The target is the molybdopterin synthase sulfur carrier subunit from Thermoplasmata: MKVKLRFYSAHREIVGTREMEIEIEEKATIKDVMRKLIERYPGLRELENSTLYSLNHKYAKGDEELKDGDELAIFPPVEGG

The starting binder is an antibody Fv: VH: QVQLLESGAELARPGASVKLSCKASGYNFANYYMQWVRQRPGQGLEWIGAIIPGEGHTRYSQKFKGKATLTADTSSSTASMQLSSLASEDSAVYYCARITPEESYWGQGTSVTVSS VL: DIQMTQSPSSLSASLGGKVTITCKANQDILNTLAWYQHKPGKGPRLLIYYASKLQSGISSRFSGSGSGRDYSFSISNLEPEDAATYYCLQVFKMPFTFGGGTKLEIK

The site has two parts. One runs from a helix bearing Arg12 and Glu13, through a loop at Gly16, Thr17 and Arg18, to Glu19 on a strand, and mainly faces the heavy chain. The other, a mostly helical stretch from Arg40 to Glu46, faces CDR-H3 and the light chain.

Numbering is sequential along each chain, and any residue without a heavy-chain or light-chain label belongs to the target. Both the structures and the binding changes are computed predictions, not measurements. Each step modifies the template, meaning the best design so far.

The first step combines heavy-chain Y33H/E55F with light-chain F92Y. Heavy-chain Tyr33 lies against Arg12, Glu13 and Gly16 and hydrogen-bonds to Arg12, heavy-chain Glu55 forms a salt bridge with that arginine, and light-chain Phe92 rests on Gly43. It would seem that these replacements leave predicted affinity far lower. The variant cannot be placed reliably on the target. Disturbing two partners of Arg12 may be the trouble, but no single replacement can be blamed.

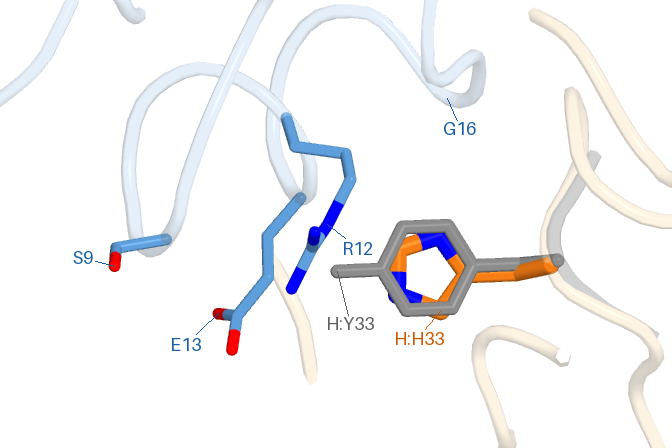
Heavy-chain Y33H, laid onto the template's pose, with the old side chain gray, the new one orange, and target Ser9, Arg12, Glu13 and Gly16 blue. The close-ups each come from a single predicted structure, whose polar contacts are dashed; only those that persist from model to model count as bonds in the text.

Heavy-chain R59P removes an arginine that lies against Glu13 and pairs with its charge. Adding it should leave predicted binding about the same, and the template stays. Proline only grazes Glu13, and heavy-chain Tyr33 loses its hydrogen bond to Arg12. However, heavy-chain His57 gains one to Glu13, which may compensate.

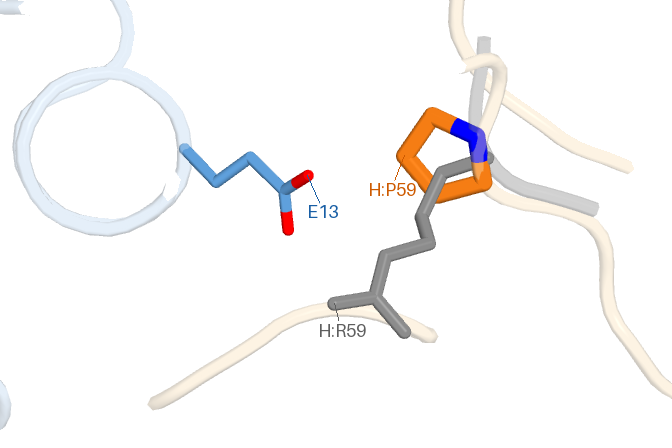
Heavy-chain R59P beside target Glu13.

Heavy-chain T100P alters a CDR-H3 threonine that just brushes Val15 and Gly16. The model says this weakens the interface. Proline finds no lasting contact, and although some contacts form elsewhere, the backbones of heavy-chain Ala30 and Pro53 lose their hydrogen bonds to Arg18. Its rigid ring may change how the heavy chain sits.

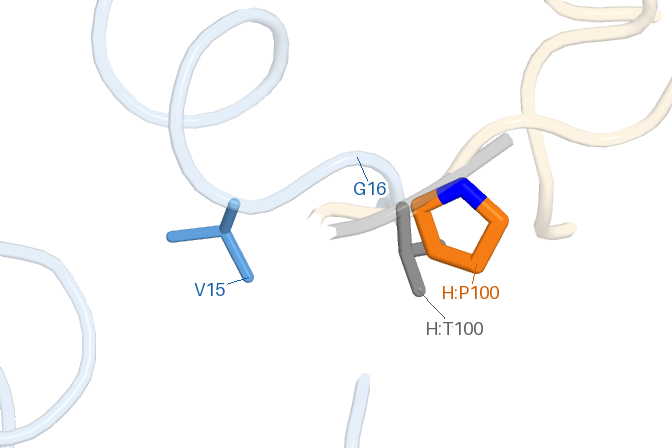
Heavy-chain T100P with target Val15 and Gly16.

Light-chain L30Y replaces a CDR-L1 leucine resting on Pro42. Modelled in complex with the target, the variant is seemingly a stronger binder, and it becomes the template. Tyrosine rests on the same proline, so the contacts alone do not explain the gain. Aromatic rings often stack well against proline, which could be the reason.

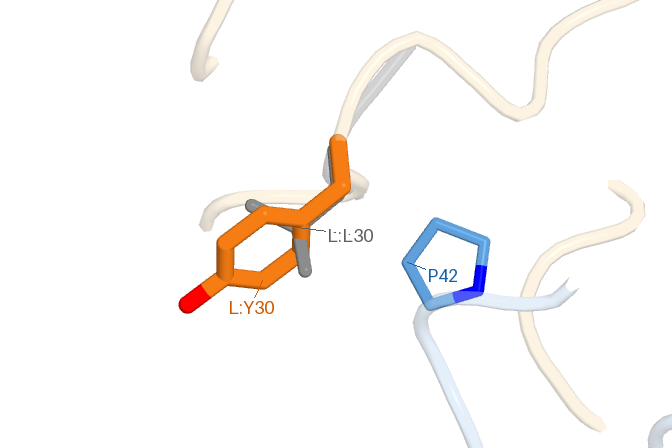
Light-chain L30Y beside target Pro42.

Heavy-chain Y32F takes the hydroxyl off a CDR-H1 ring lying against Thr17. This appears to leave predicted affinity about where it was, and it is not carried forward. Phenylalanine keeps the contact, while heavy-chain Tyr33 gains a backbone hydrogen bond with Gly16. The ring probably does the work here without much help from the hydroxyl.

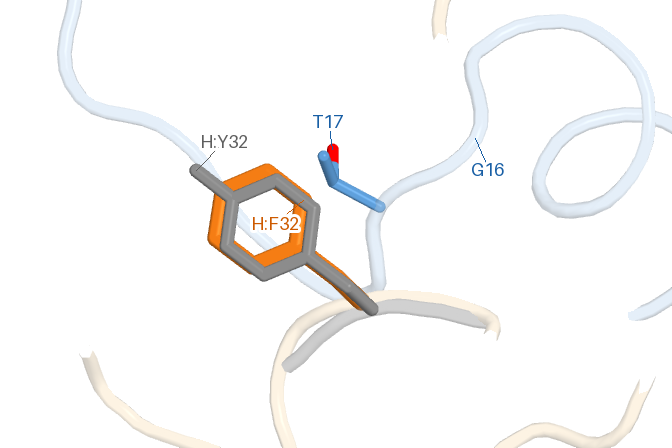
Heavy-chain Y32F with target Gly16 and Thr17.

Light-chain M94N changes a CDR-L3 methionine that leans on Glu13. Adding it is expected to make binding weaker. Asparagine hardly reaches the glutamate, and heavy-chain Asn31 trades a hydrogen bond to Arg18 for one to Thr17. A short polar side chain presumably cannot cover the glutamate's carbon stem as methionine does.

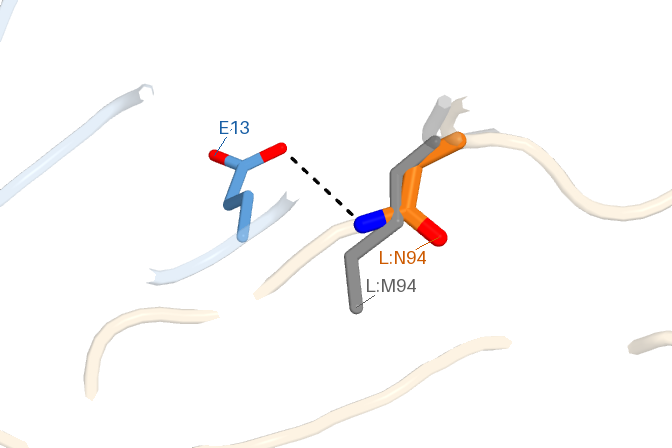
Light-chain M94N beside target Glu13.

The next step joins heavy-chain N31H/P53E to light-chain M94H. Heavy-chain Asn31 hydrogen-bonds to the backbone of Arg18 and Glu19, the backbone of heavy-chain Pro53 bonds to Arg18, and light-chain Met94 contacts Glu13. The model says the combination greatly weakens the interface. Heavy-chain His31 lies against Arg18 and Glu19, heavy-chain Glu53 keeps the backbone bond, and light-chain His94 hydrogen-bonds to Glu13. The damage may lie nearby, since heavy-chain Glu55 loses its salt bridges to Arg12 and Arg18, and heavy-chain Tyr33 its hydrogen bond to Arg12.

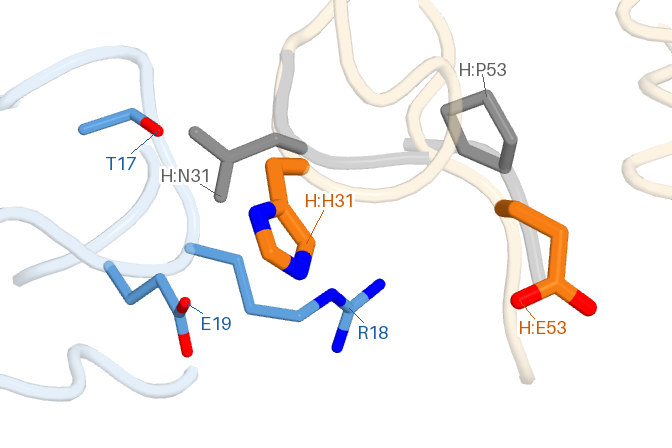
Heavy-chain N31H/P53E with target Thr17, Arg18 and Glu19.

Heavy-chain E55D shortens the CDR-H2 acid that pairs with both Arg12 and Arg18 in this template. The modelled variant is seemingly a weaker binder. Aspartate holds only Arg12, and the backbone bond from heavy-chain Pro53 to Arg18 goes too. With the charge unchanged, lost reach is the likely cause.

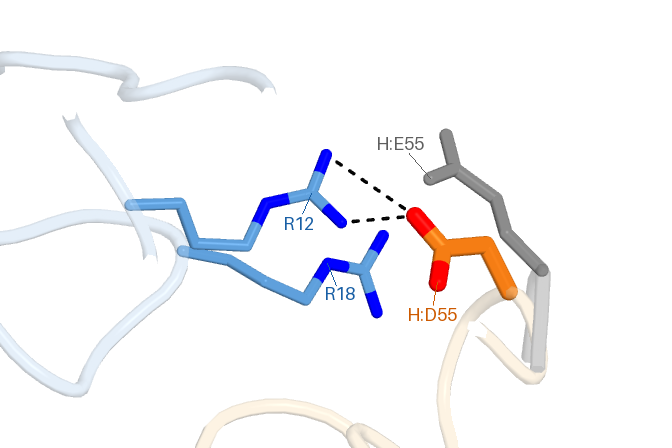
Heavy-chain E55D with target Arg12 and Arg18.

Heavy-chain N31D/Y33F/I52V changes the asparagine bonded to the backbone of Arg18 and Glu19, the tyrosine bonded to Arg12, and a CDR-H2 isoleucine lying against both arginines. It would seem that this leaves predicted affinity lower. Aspartate forms a salt bridge with Arg18 but sits near the negative Glu19. Phenylalanine keeps the ring's packing without the hydrogen bond to Arg12, and valine still meets both arginines. Repulsion, the missing hydroxyl and reduced bulk could each contribute.

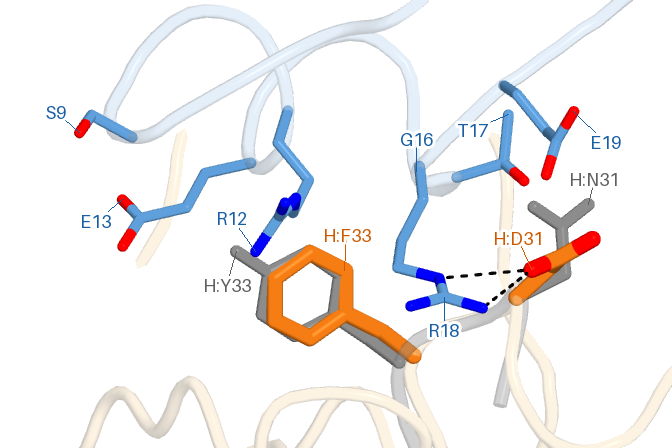
Heavy-chain N31D/Y33F with target residues including Arg12, Glu13, Arg18 and Glu19.

Light-chain Y50L replaces a CDR-L2 tyrosine that hydrogen-bonds to the backbone of Arg40. Adding it should weaken predicted binding. Leucine settles against Pro42, while light-chain Tyr30 loses its hold on that proline. The new nonpolar contact apparently does not repay the loss of both a hydrogen bond and an aromatic contact.

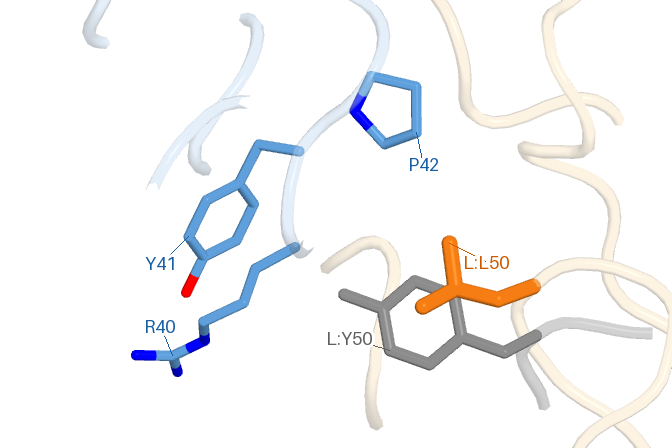
Light-chain Y50L with target Arg40, Tyr41 and Pro42.

Heavy-chain Y33A cuts the tyrosine spanning Arg12, Glu13 and Gly16 back to a methyl group. The model says this severely weakens the interface. No dependable binding orientation emerges, so there are no new contacts to read. Because this replacement comes alone, it argues that the tyrosine anchors the complex where the target's helix gives way to the loop.

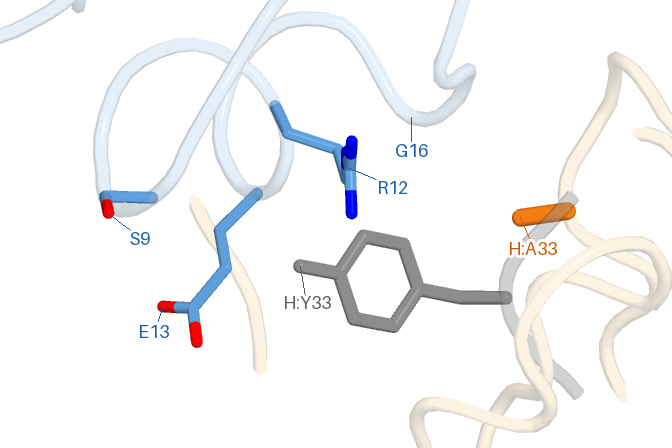
Heavy-chain Y33A with target Ser9, Arg12, Glu13 and Gly16.

Heavy-chain Y33F/T100I comes with light-chain T32I. Besides the tyrosine bonded to Arg12, this changes two threonines with only glancing contacts, the heavy-chain one at Val15 and Gly16 and the light-chain one at Pro42. In the modelled complex, the variant looks like a weaker binder. Heavy-chain Phe33 keeps its packing and light-chain Ile32 meets Pro42, but heavy-chain Ile100 finds no stable partner. The hydrogen bond to Arg12 is gone, as is that from light-chain Tyr50 to Arg40, and these losses may outweigh the added packing.

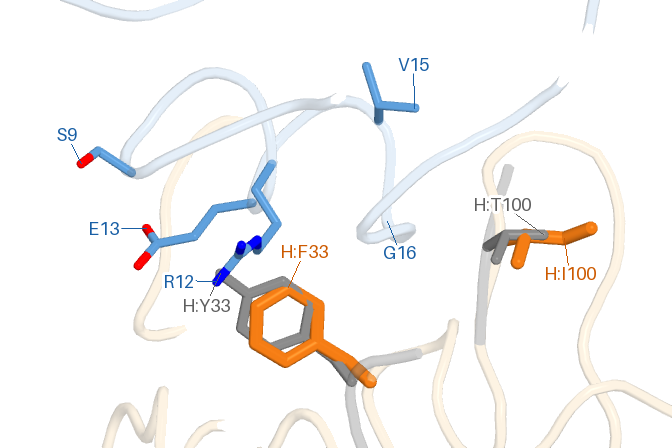
Heavy-chain Y33F/T100I with target residues including Arg12, Glu13, Val15 and Gly16.

Heavy-chain N31D now comes alone, replacing the amide that bonds to the backbone of Arg18 and Glu19. It appears to leave predicted affinity lower. Aspartate again pairs with Arg18 close to Glu19, and heavy-chain Ala30 and Pro53 lose their backbone bonds to Arg18. In this setting, the salt bridge probably fails to cover the lost hydrogen bonds and the repulsion.

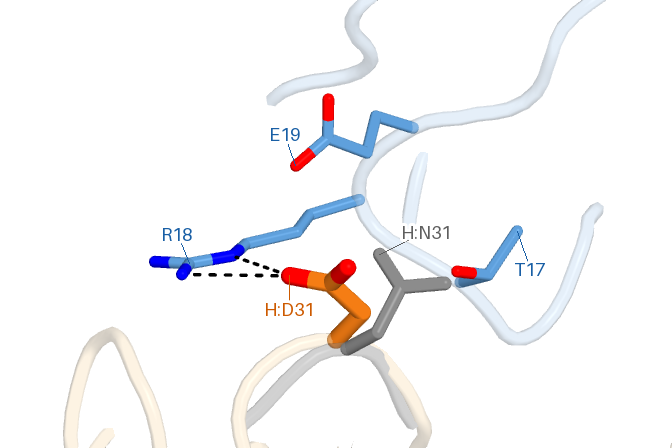
Heavy-chain N31D with target Thr17, Arg18 and Glu19.

Heavy-chain Y33Q/I52L with light-chain Y30K changes the ring over Arg12, Glu13 and Gly16, the isoleucine against Arg12 and Arg18, and the ring on Pro42. Adding these is expected to make binding much weaker. The model cannot settle on a complex. That fits the result with alanine at heavy-chain position 33, though the other replacements may share responsibility.

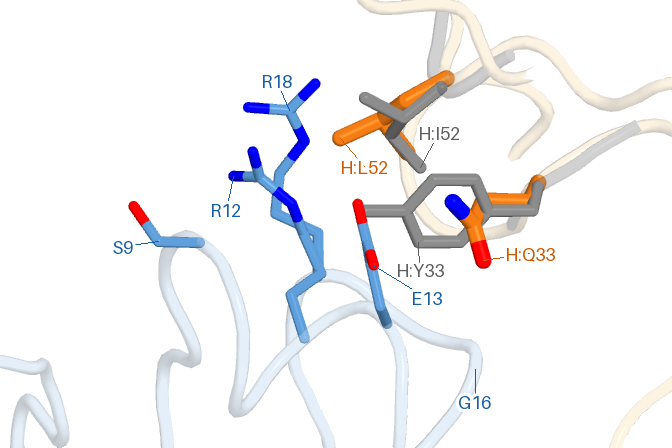
Heavy-chain Y33Q/I52L with target residues including Arg12, Glu13, Gly16 and Arg18.

Heavy-chain I52F/R59P is paired with light-chain Y50I. The old residues respectively lie against Arg12 and Arg18, form a salt bridge with Glu13, and bond to the Arg40 backbone. The model says this set weakens the interface. Phenylalanine keeps both arginine contacts, proline has no steady partner, and light-chain Ile50 shifts to Pro42. Losing the Arg40 bond is a plausible cause, as with light-chain Y50L, but this step does not isolate it.

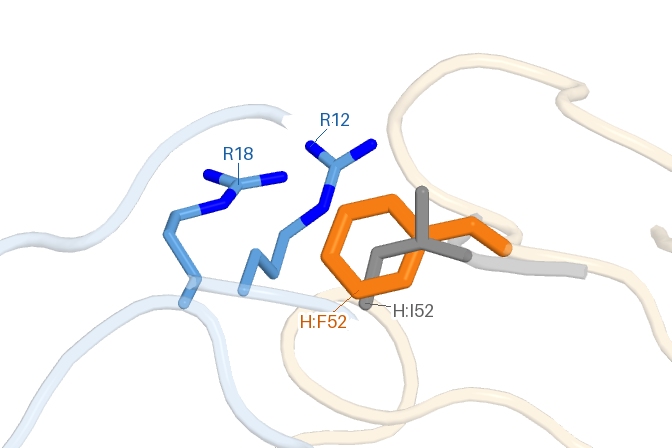
Heavy-chain I52F with target Arg12 and Arg18.

Heavy-chain N31D/I52F is combined with light-chain F92L. In the template, the asparagine bonds to the backbone of Arg18 and Glu19, the isoleucine meets Arg12 and Arg18, and the phenylalanine covers Pro42 and Gly43. Modelled with the target, this variant is seemingly a stronger binder, and all three replacements enter the template. Heavy-chain Phe52 and light-chain Leu92 keep their predecessors' partners. Heavy-chain Asp31, still near Glu19, takes over the Arg18 salt bridge from heavy-chain Glu55. Since the aspartate alone is unfavorable, one or both of its companions presumably tip the balance, perhaps through a broad ring against the arginines or a better fit at Gly43.

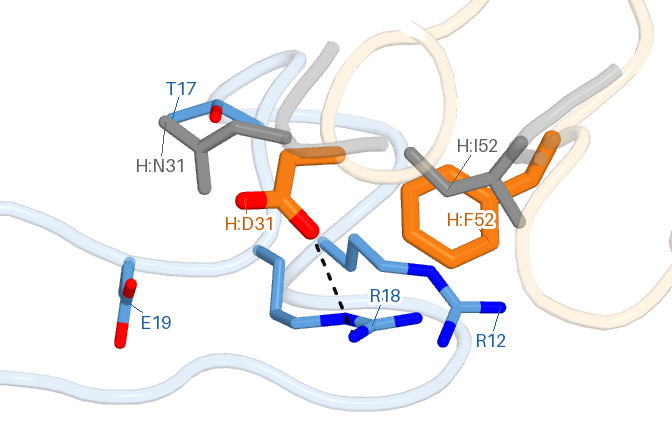
Heavy-chain N31D/I52F with target Arg12, Thr17, Arg18 and Glu19.

Heavy-chain T100R puts a long, positive side chain in place of the threonine skimming Val15 and Gly16. It would seem that this leaves predicted affinity far higher, and the variant becomes the template. Arginine lies along Gly16 and Thr17 and hydrogen-bonds to the Val15 backbone and to Tyr41. Heavy-chain Glu102 also gains a hydrogen bond and packing with Tyr41. Unlike threonine, proline or isoleucine, arginine seems to have the reach and the donors to link both parts of the site. That apparently outweighs its closeness to the positive Arg40 and the loss of the light-chain Met94 contact with Glu13.

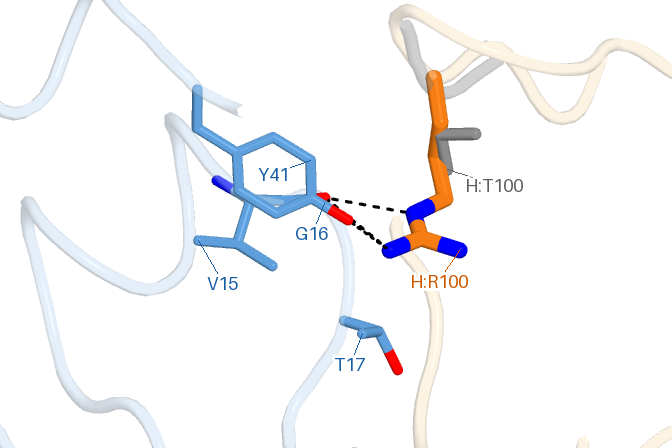
Heavy-chain T100R with target Val15, Gly16, Thr17 and Tyr41.

The best design overall carries heavy-chain N31D/I52F/T100R and light-chain L30Y/F92L: VH: QVQLLESGAELARPGASVKLSCKASGYNFADYYMQWVRQRPGQGLEWIGAIFPGEGHTRYSQKFKGKATLTADTSSSTASMQLSSLASEDSAVYYCARIRPEESYWGQGTSVTVSS VL: DIQMTQSPSSLSASLGGKVTITCKANQDIYNTLAWYQHKPGKGPRLLIYYASKLQSGISSRFSGSGSGRDYSFSISNLEPEDAATYYCLQVLKMPFTFGGGTKLEIK

Its interface is modelled with confidence, and it is predicted to bind far better than the starting Fv.

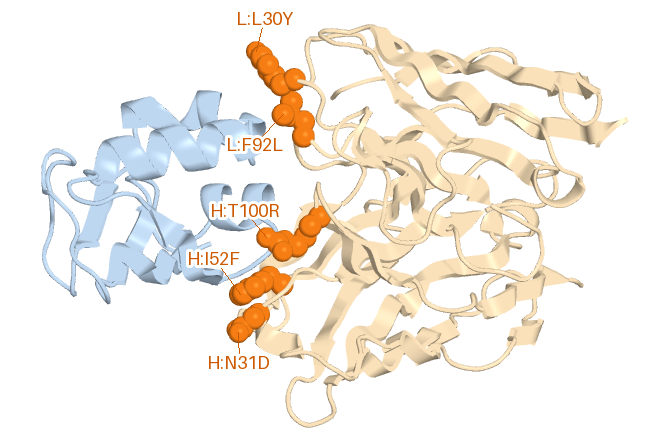
The whole final complex, with the target pale blue, the binder pale orange, and side chains that differ from the start as orange spheres.

Along the stretch from Arg12 to Glu19, the predictions favor tyrosine at heavy-chain position 33. Every variant with histidine, glutamine or alanine there lacks a reliable complex, while phenylalanine preserves the packing but appears only in losing combinations. The target's arginines are best served by glutamate rather than aspartate at heavy-chain position 55, alongside a bulky hydrophobic residue at heavy-chain position 52. Aspartate at heavy-chain position 31 is favored only together with heavy-chain Phe52 and light-chain Leu92. There is more freedom at heavy-chain positions 32 and 59, which tolerate phenylalanine and proline respectively.

Between the two parts of the site, the predictions strongly favor arginine at heavy-chain position 100, reaching Val15 and Tyr41 while heavy-chain Glu102 pairs with Arg40. Around Pro42 they favor two tyrosines: light-chain Tyr30, which in the final complex also hydrogen-bonds to Arg45, and light-chain Tyr50, which holds the Arg40 backbone. Light-chain Lys93 adds a salt bridge to Glu46, though no step tests it. The changes to avoid, by these predictions, are losing the ring of heavy-chain Tyr33 and placing proline at heavy-chain position 100, an aliphatic residue at light-chain position 50, or asparagine at light-chain position 94.